The starting design was a 124-residue nanobody set against a WXG100 family type VII secretion target from Nocardia. All structures and effects on binding described here came from computer prediction, not from experiment.

Target sequence: MGSRTREGYPIPADKNPFGLSAELIFPYDQAATLVTAAQRVGNTAVRGQVELIRKMLGNPNDVSTVLGAWQTAISELTMSIDGSDDGNGLTTARASVNARWNGSAKDAAVAYLDQLLEMTPAQRTVMKEITDQINNFSALVTQNYATAIVHITKYAAIVAELSGGLLEEIREALTLDGGSIETKILEALGQFMEETGKVIESVITYKNNLAGTMDAIITRAGEIAVPAAIAPDALDTTGWQPRNPTGPGWGSPS

Starting nanobody: QVQLVESGGGLVQAGGSLRLSCAASRRTFIGSEMAWFRQAPGKEREFVAKISYSGRYKTYGDSVKGRFTISRDNAEYLVYLQMDSLKPEDTAVYYCAAKRYVLSSGRFSPKTYWGQGTQVTVSS

Predicted starting complex, target first:
Amino acid sequence: MGSRTREGYPIPADKNPFGLSAELIFPYDQAATLVTAAQRVGNTAVRGQVELIRKMLGNPNDVSTVLGAWQTAISELTMSIDGSDDGNGLTTARASVNARWNGSAKDAAVAYLDQLLEMTPAQRTVMKEITDQINNFSALVTQNYATAIVHITKYAAIVAELSGGLLEEIREALTLDGGSIETKILEALGQFMEETGKVIESVITYKNNLAGTMDAIITRAGEIAVPAAIAPDALDTTGWQPRNPTGPGWGSPS
Amino acid sequence: QVQLVESGGGLVQAGGSLRLSCAASRRTFIGSEMAWFRQAPGKEREFVAKISYSGRYKTYGDSVKGRFTISRDNAEYLVYLQMDSLKPEDTAVYYCAAKRYVLSSGRFSPKTYWGQGTQVTVSS
Repeated sequence: MGSRTREGYPIPADKNPFGLSAELIFPYDQAATLVTAAQRVGNTAVRGQVELIRKMLGNPNDVSTVLGAWQTAISELTMSIDGSDDGNGLTTARASVNARWNGSAKDAAVAYLDQLLEMTPAQRTVMKEITDQINNFSALVTQNYATAIVHITKYAAIVAELSGGLLEEIREALTLDGGSIETKILEALGQFMEETGKVIESVITYKNNLAGTMDAIITRAGEIAVPAAIAPDALDTTGWQPRNPTGPGWGSPS
Repeated sequence: QVQLVESGGGLVQAGGSLRLSCAASRRTFIGSEMAWFRQAPGKEREFVAKISYSGRYKTYGDSVKGRFTISRDNAEYLVYLQMDSLKPEDTAVYYCAAKRYVLSSGRFSPKTYWGQGTQVTVSS
């Protein structure tokens, strides 16, 4: 019964389950060094802070899925406007109706399609803004996480040297010069807590500001004017006239 | 994590038909733009078709328009390429592709993932 987790920090078999680049892989060995040193000197806060840092990125694959879903929605909206190889969009439908017909019913249909088309840039802008905000927050979290794991590595090295990772002669010199090794370890852990606390506060501050930004986007989304449904009699084709009576579909000259 | 598996390739005579399939994991399929590409020997990889998530909007390369049809089964996480009126110049390795946002250089950016490909050979 190995006791990897009994007094120390658990280290998983797969240290990179999300396939992150090397500079973003959580430094499990250094985290274990730091947590072990903290436990030996009675510091109970470092383990919790290290866990907060480890979890800071969450699940990048879930973020990938959300961003992909938003990009798919933007692409689908764009194609519903512009059309595709085997489907009309609003733009191509408007052009076809305008080119092939005359009369007041045609004018009403084209005007309605123009009203629909006028709202679509605002819709795409809102969706793009949401996507950009998700990625901007993720980028800020990733940068702060990268900083925090550098602190884990730095302070793990410091406490390893203080804990007798050095030659015995150096350890004896530190003891003879006054402060206990335990006091120096506690000071290093305090600096670790302070520096990583600043990183965590930066993420919290951005998260709070993001809530206001998202509220503003939602407000603009609610202000997008949606045209009323076209009146049924406006689409009555009994008054429609082909634009070129001698062309295809009506009034051949022969 | 990201897995795309093509099947249905083979040898067919000119004028014949084949149907290719691409199976994706649920995580890969949802939130990903899906497409088919092909690569003939000595040529660069060529866009063949893509399909919107809803299946309503399809885009084709000029060399295959009117002959190939892309479709998807969202319940089974499958994308298909129906290839009709095949020509010897359609001979290539056909790849399924998924575009996913992945964390790179501190931001989530789109990255294309490829299946291993399936050989299609059209004899004259």

Residues are numbered sequentially along each chain, without an antibody numbering scheme. The nanobody lay across a mostly helical surface. In CDR2, Ser52, Tyr53 and Ser54 hydrogen-bonded to the target's Glu76, while Lys58 and the framework residues Tyr60 and Lys65 held Asp85 in a target loop. In CDR3, Tyr101, Leu103, Arg107 and Phe108 covered target Leu24, the stretch from Pro60 to Gln71, and that from Asn135 to Thr142. CDR1 touched target Asn61 through Arg27.

## Mutant 1: Y57S

Y57S was predicted to bind more weakly than the starting design. The CDR2 tyrosine had rested on target Met79, Ser80 and Ser84, a surface that serine is probably too small to cover. The mutant could not be placed reliably on the target.

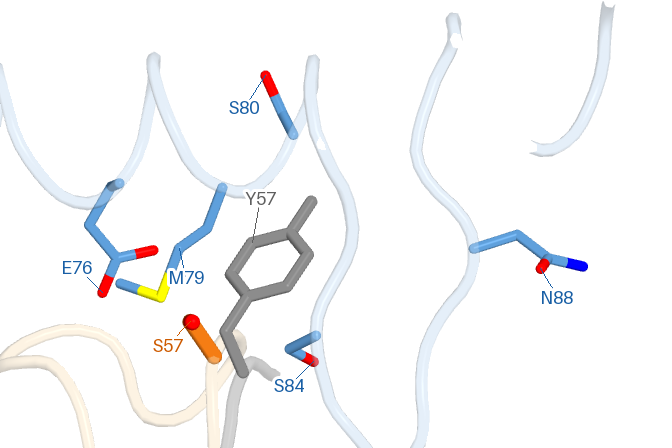
Y57S laid onto the earlier design's pose near target Met79, Ser80 and Ser84, with the old side chain gray, the new one orange and target residues blue. Throughout, dashed lines are the polar contacts of just the one model drawn; the description keeps to bonds found in a majority of the models.

## Mutant 2: F108V

With F108V, predicted binding was worse. The CDR3 phenylalanine had lain against target Pro60, Val63, Ser64, Leu67 and Ser138, its backbone bonded to Asn135. No dependable pose emerged with valine, which may be too short to span this patch.

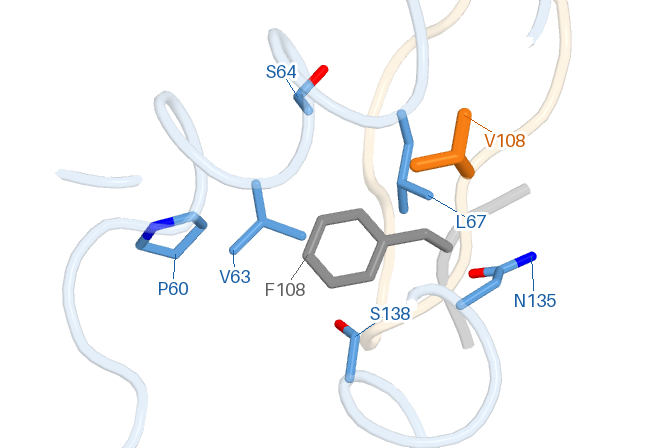
F108V beside target Pro60, Val63, Ser64 and Leu67.

## Mutant 3: L103I

L103I was also predicted to bind worse. In CDR3, Leu103 had packed against target Leu24 and Thr142, whereas the mutant's position was uncertain. Isoleucine is similarly hydrophobic but branches closer to the backbone, which suggests that shape mattered here.

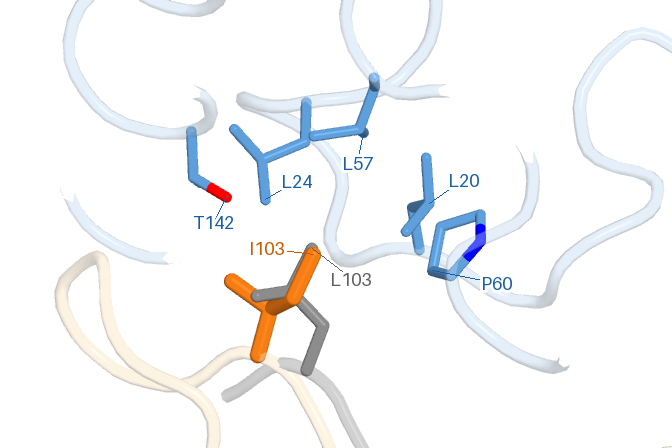
L103I near target Leu24, Pro60 and Thr142.

## Mutant 4: F108Q

F108Q was predicted to bind more tightly and became the best design so far. Glutamine kept the packing on target Val63, Ser64 and Leu67 and the backbone bond to Asn135. It gave up Ser138, but hydrogen-bonded to Ser64 and the Pro60 backbone, as a phenyl ring cannot. Those bonds may explain the gain, although neighbors shifted too. The nanobody's Leu103 reached target Pro60, and its Tyr101 settled on Ser64 and Gly68 while losing a hydrogen bond to Gln71.

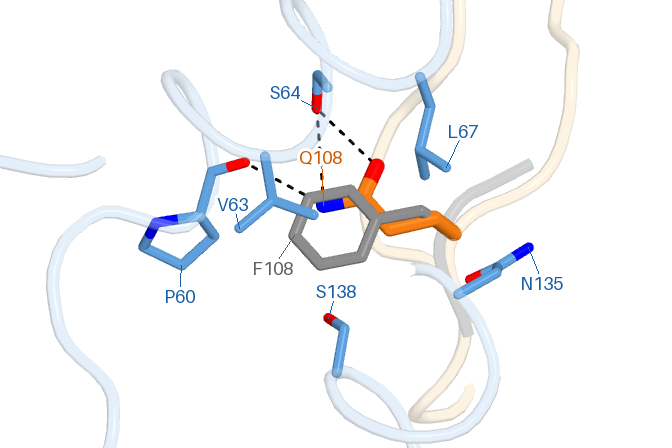
F108Q among target Pro60, Val63, Ser64, Leu67 and Asn135.

## Mutant 5: K58T

Adding K58T weakened predicted binding, and the edit was dropped. In CDR2, Lys58 had packed on target Asp86 and bonded through its backbone to Ser84 and Asp85. Threonine made only a hydrogen bond to Asp86, while the nanobody's Tyr57 gained contact with Glu76. A long, positive side chain probably suited this acidic loop better.

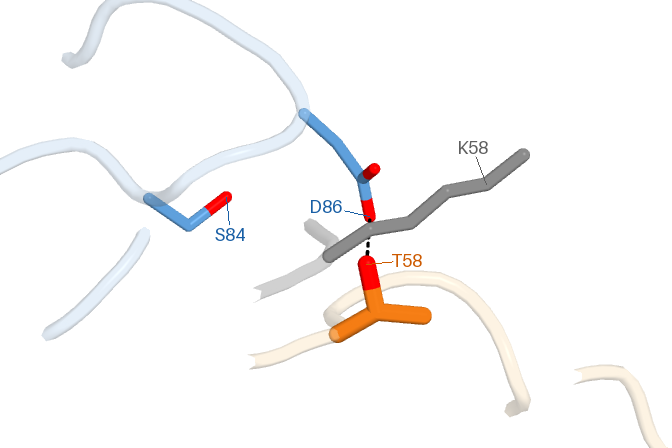
K58T next to target Ser84 and Asp86.

## Mutant 6: S32L/Y57L

S32L/Y57L was predicted to bind far worse than the best design so far. Ser32 in CDR1 had only grazed target Thr72, while Tyr57 had covered Met79, Ser80, Ser84 and Gly87. Losing the flat ring is a plausible cause, but with paired edits and no reliable pose, neither could be singled out.

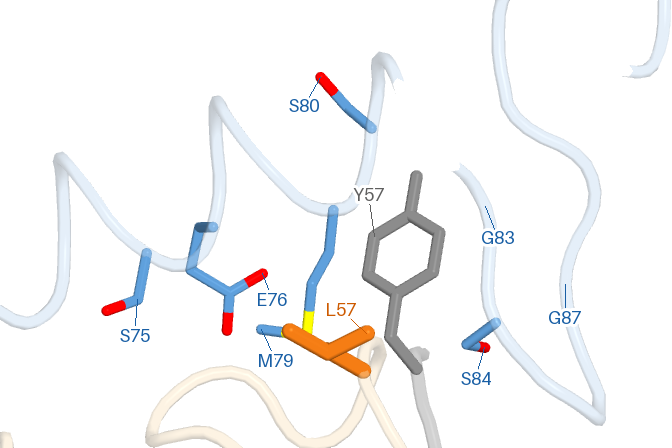
Y57L laid onto the earlier design's pose near target Met79, Ser80, Ser84 and Gly87.

## Mutant 7: E33N/Q108M

For E33N/Q108M, predicted binding was much weaker, and the complex could not be modelled with confidence. Glu33 in CDR1 had just brushed target Ser75. Methionine lacks the amide that linked Gln108 to target Pro60 and Ser64, but the earlier phenylalanine lacked it too, so that alone hardly explains so large a loss.

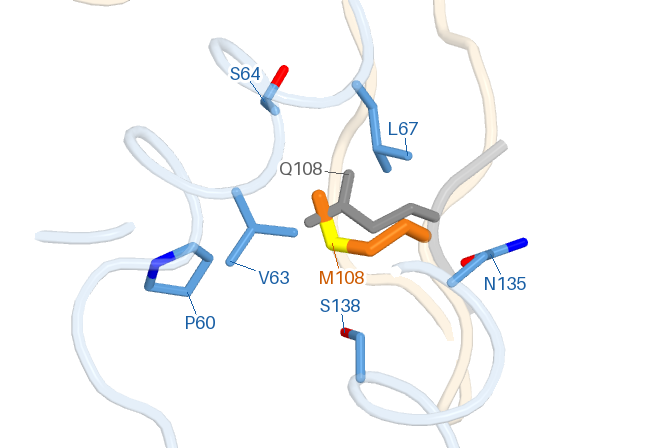
Q108M beside target Pro60, Val63, Ser64 and Leu67.

## Mutant 8: Y57S

Y57S, now made alongside Gln108, was predicted to bind worse. Serine touched only target Met79, leaving Ser80, Ser84 and Gly87. The nanobody's Tyr53 and Ser54 lost their backbone bonds to Glu76, as did Lys58 to Asp85, and a new contact between its Ile30 and target Thr65 did not compensate. The tyrosine therefore seemed to help seat much of CDR2.

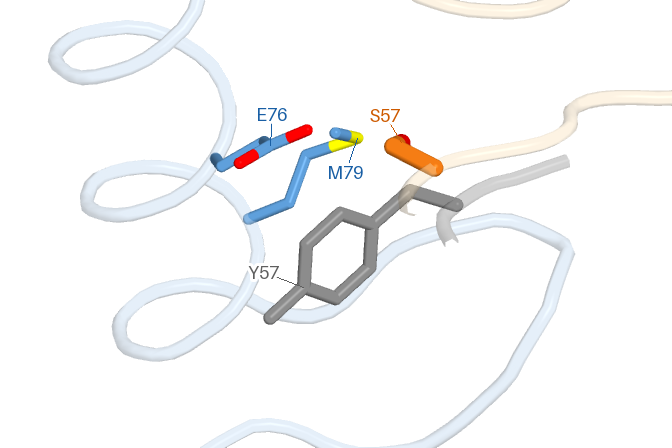
Y57S near target Glu76 and Met79, with the old binder laid onto the new pose.

## Mutant 9: Q108G

The Q108G mutant was predicted to bind more weakly. Glycine kept only the backbone bond to target Asn135. The nanobody's Leu103 picked up Val63 and Ser64 but left Thr142, Arg107 stopped packing on Asn135, and Tyr101 traded packing on Ser64 for a bond to Gln71. This rearrangement apparently could not replace the missing side chain.

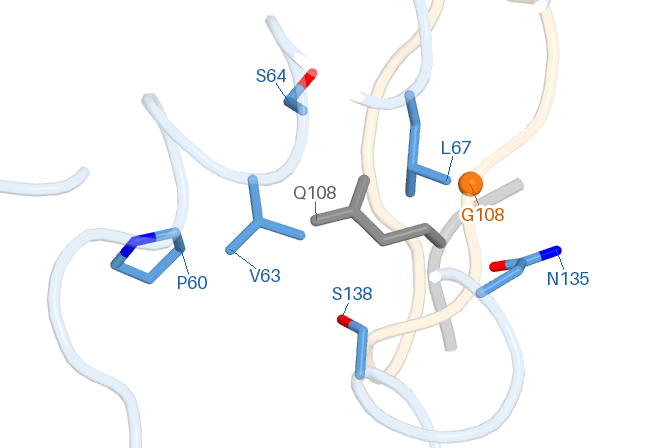
Q108G with target Pro60, Val63, Ser64, Leu67 and Asn135.

## Mutant 10: Y101F

Y101F left predicted binding about the same and was not kept. Like tyrosine, phenylalanine lay on target Ser64, Leu67 and Gly68 and bonded to Ser64 through its backbone, though the nanobody's Arg107 slipped off Ala139. The hydroxyl appeared dispensable.

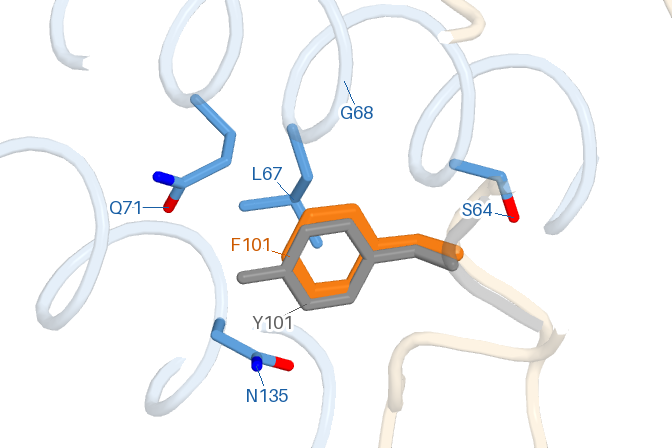
Y101F against target Ser64, Leu67 and Gly68.

## Mutant 11: T59F

T59F was predicted to bind better and was carried forward with F108Q. In CDR2, Thr59 had scarcely reached target Ser84 and Asp85. The larger phenylalanine packed on Met79 and Ser84, probably helping Tyr57 bury the hydrophobic methionine.

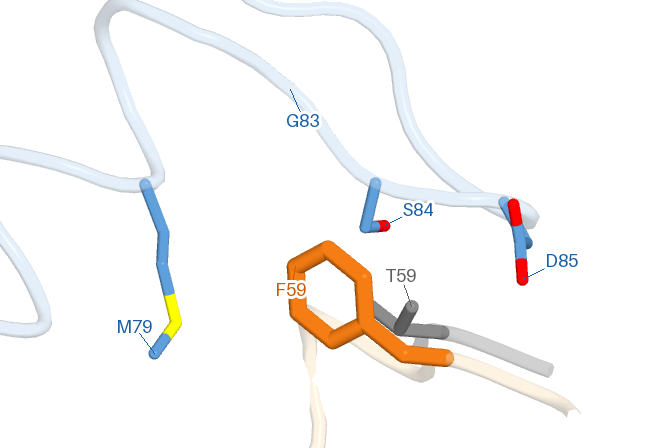
T59F near target Met79, Ser84 and Asp85.

## Mutant 12: G31T/G106M

G31T/G106M was predicted to bind more tightly, and both edits joined the best design so far. In CDR1, Thr31 retained glycine's backbone bond to target Thr72 and added packing on Thr65 and Gly68. In CDR3, Gly106 had only skimmed target Ala139 and Thr142, whereas the long, flexible methionine lay across Leu24, Thr142, Gln143 and Ala146. Both covered more surface, so the gain could have come from either or both.

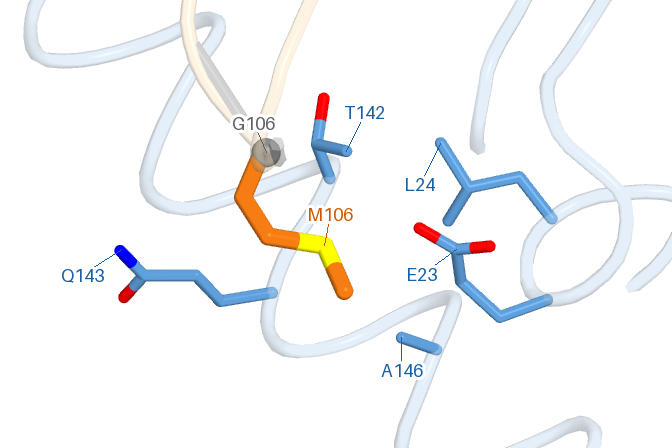
G106M with target Leu24, Thr142, Gln143 and Ala146.

## Mutant 13: Q108F

The reversion Q108F was predicted to bind about equally well, and glutamine stayed. Phenylalanine exchanged the hydrogen bonds to target Pro60 and Ser64 for packing on Pro60 and Ser138, and the nanobody's Leu103 lost touch with Pro60. Glutamine's earlier advantage thus seemed to depend on the rest of the design, for reasons the contacts did not reveal.

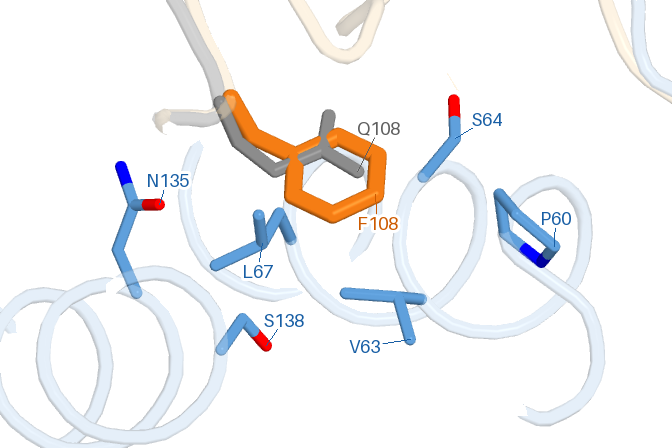
Q108F among target Pro60, Val63, Ser64, Leu67 and Ser138.

## Mutant 14: S32T/R107V

Predicted binding hardly changed with S32T/R107V, and neither edit was retained. Thr32 grazed target Thr72 as serine had. Arg107 had packed on target Asn135 and Ala139 and hydrogen-bonded to Asn136, while valine only brushed Asn135. Unless the edits offset each other, the arginine's contacts contributed little.

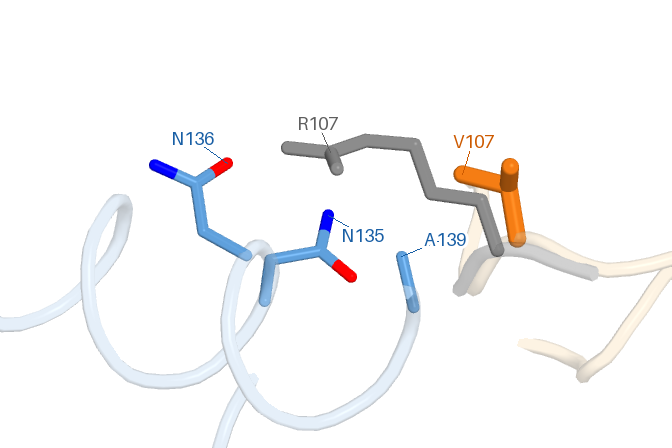
R107V near target Asn135, Asn136 and Ala139.

## Mutant 15: I30Y/Y57N

I30Y/Y57N was predicted to bind far more weakly. Neither residue at CDR1 position 30 made lasting contact with the target. Asn57 still touched target Met79 and Ser84, but lost Ser80 and replaced tyrosine's packing on Glu76 with a hydrogen bond. The loss fitted the other replacements of Tyr57, although I30Y may have contributed.

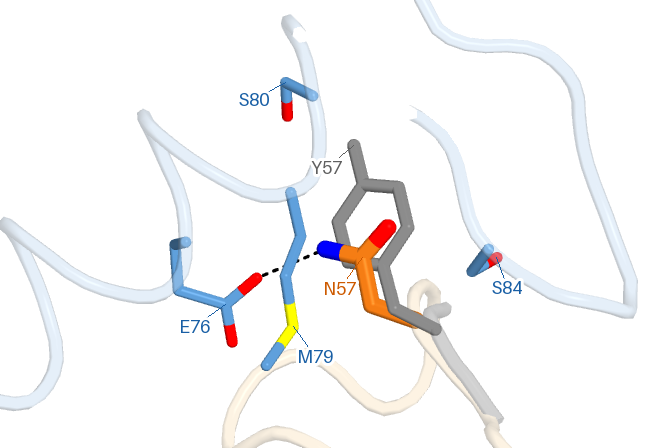
Y57N beside target Glu76, Met79, Ser80 and Ser84.

## Mutant 16: Y53M

Y53M made no clear difference to predicted binding and was left out. Methionine preserved this CDR2 position's packing on target Thr72 and backbone bond to Glu76, neither of which appeared to need a ring. Elsewhere, the nanobody's Arg27 gained a hydrogen bond to target Thr65.

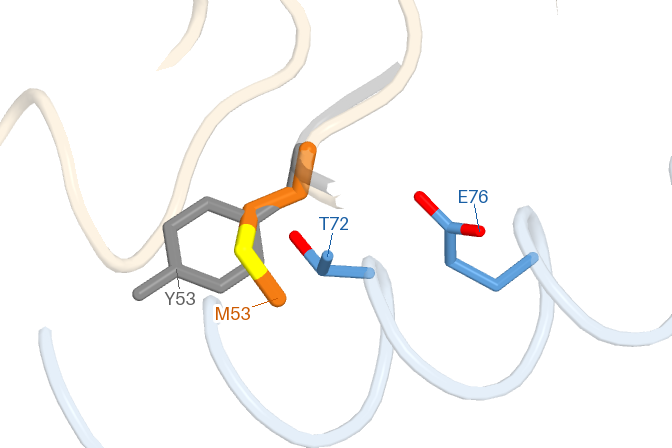
Y53M next to target Thr72 and Glu76.

## The final design

The best design overall was mutant 12, carrying G31T/T59F/G106M/F108Q. It was predicted to bind far better than the starting nanobody, with a confidently modelled interface.

Final nanobody: QVQLVESGGGLVQAGGSLRLSCAASRRTFITSEMAWFRQAPGKEREFVAKISYSGRYKFYGDSVKGRFTISRDNAEYLVYLQMDSLKPEDTAVYYCAAKRYVLSSMRQSPKTYWGQGTQVTVSS

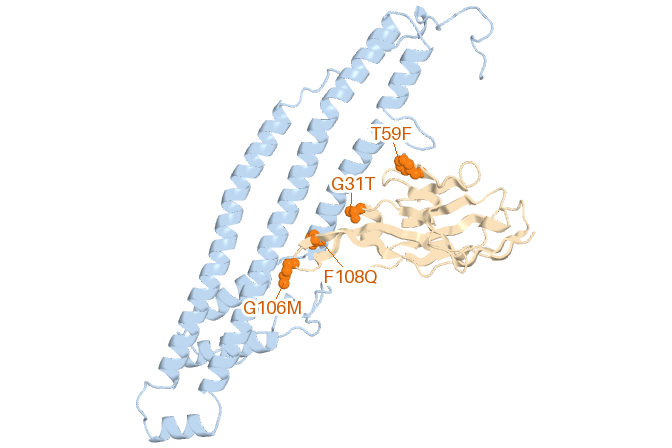
The whole final complex, with the target pale blue, the nanobody pale orange and side chains that differ from the start as orange spheres.

Around target Met79 and Ser84, the predictions favored aromatic rings at nanobody positions 57 and 59. Beside them, Ser52, Tyr53 and Ser54 hydrogen-bonded to target Glu76, with methionine serving equally well at 53. The acidic target loop was held by Lys58, Tyr60 and a salt bridge from Lys65 to Asp85.

On the CDR3 side, the predictions favored leucine at 103 against target Leu24 and Thr142, and a sizeable side chain at 108 over Pro60 to Leu67, where glutamine matched or bettered phenylalanine. Either tyrosine or phenylalanine suited 101, and Arg107 seemed replaceable. Threonine at 31 and methionine at 106 were favored as a pair, covering target surface that glycines had left open.

The changes to avoid, by these predictions, were replacing Tyr57 with a smaller residue, putting valine or glycine at 108, isoleucine at 103 or threonine at 58, and combining Asn33 with Met108.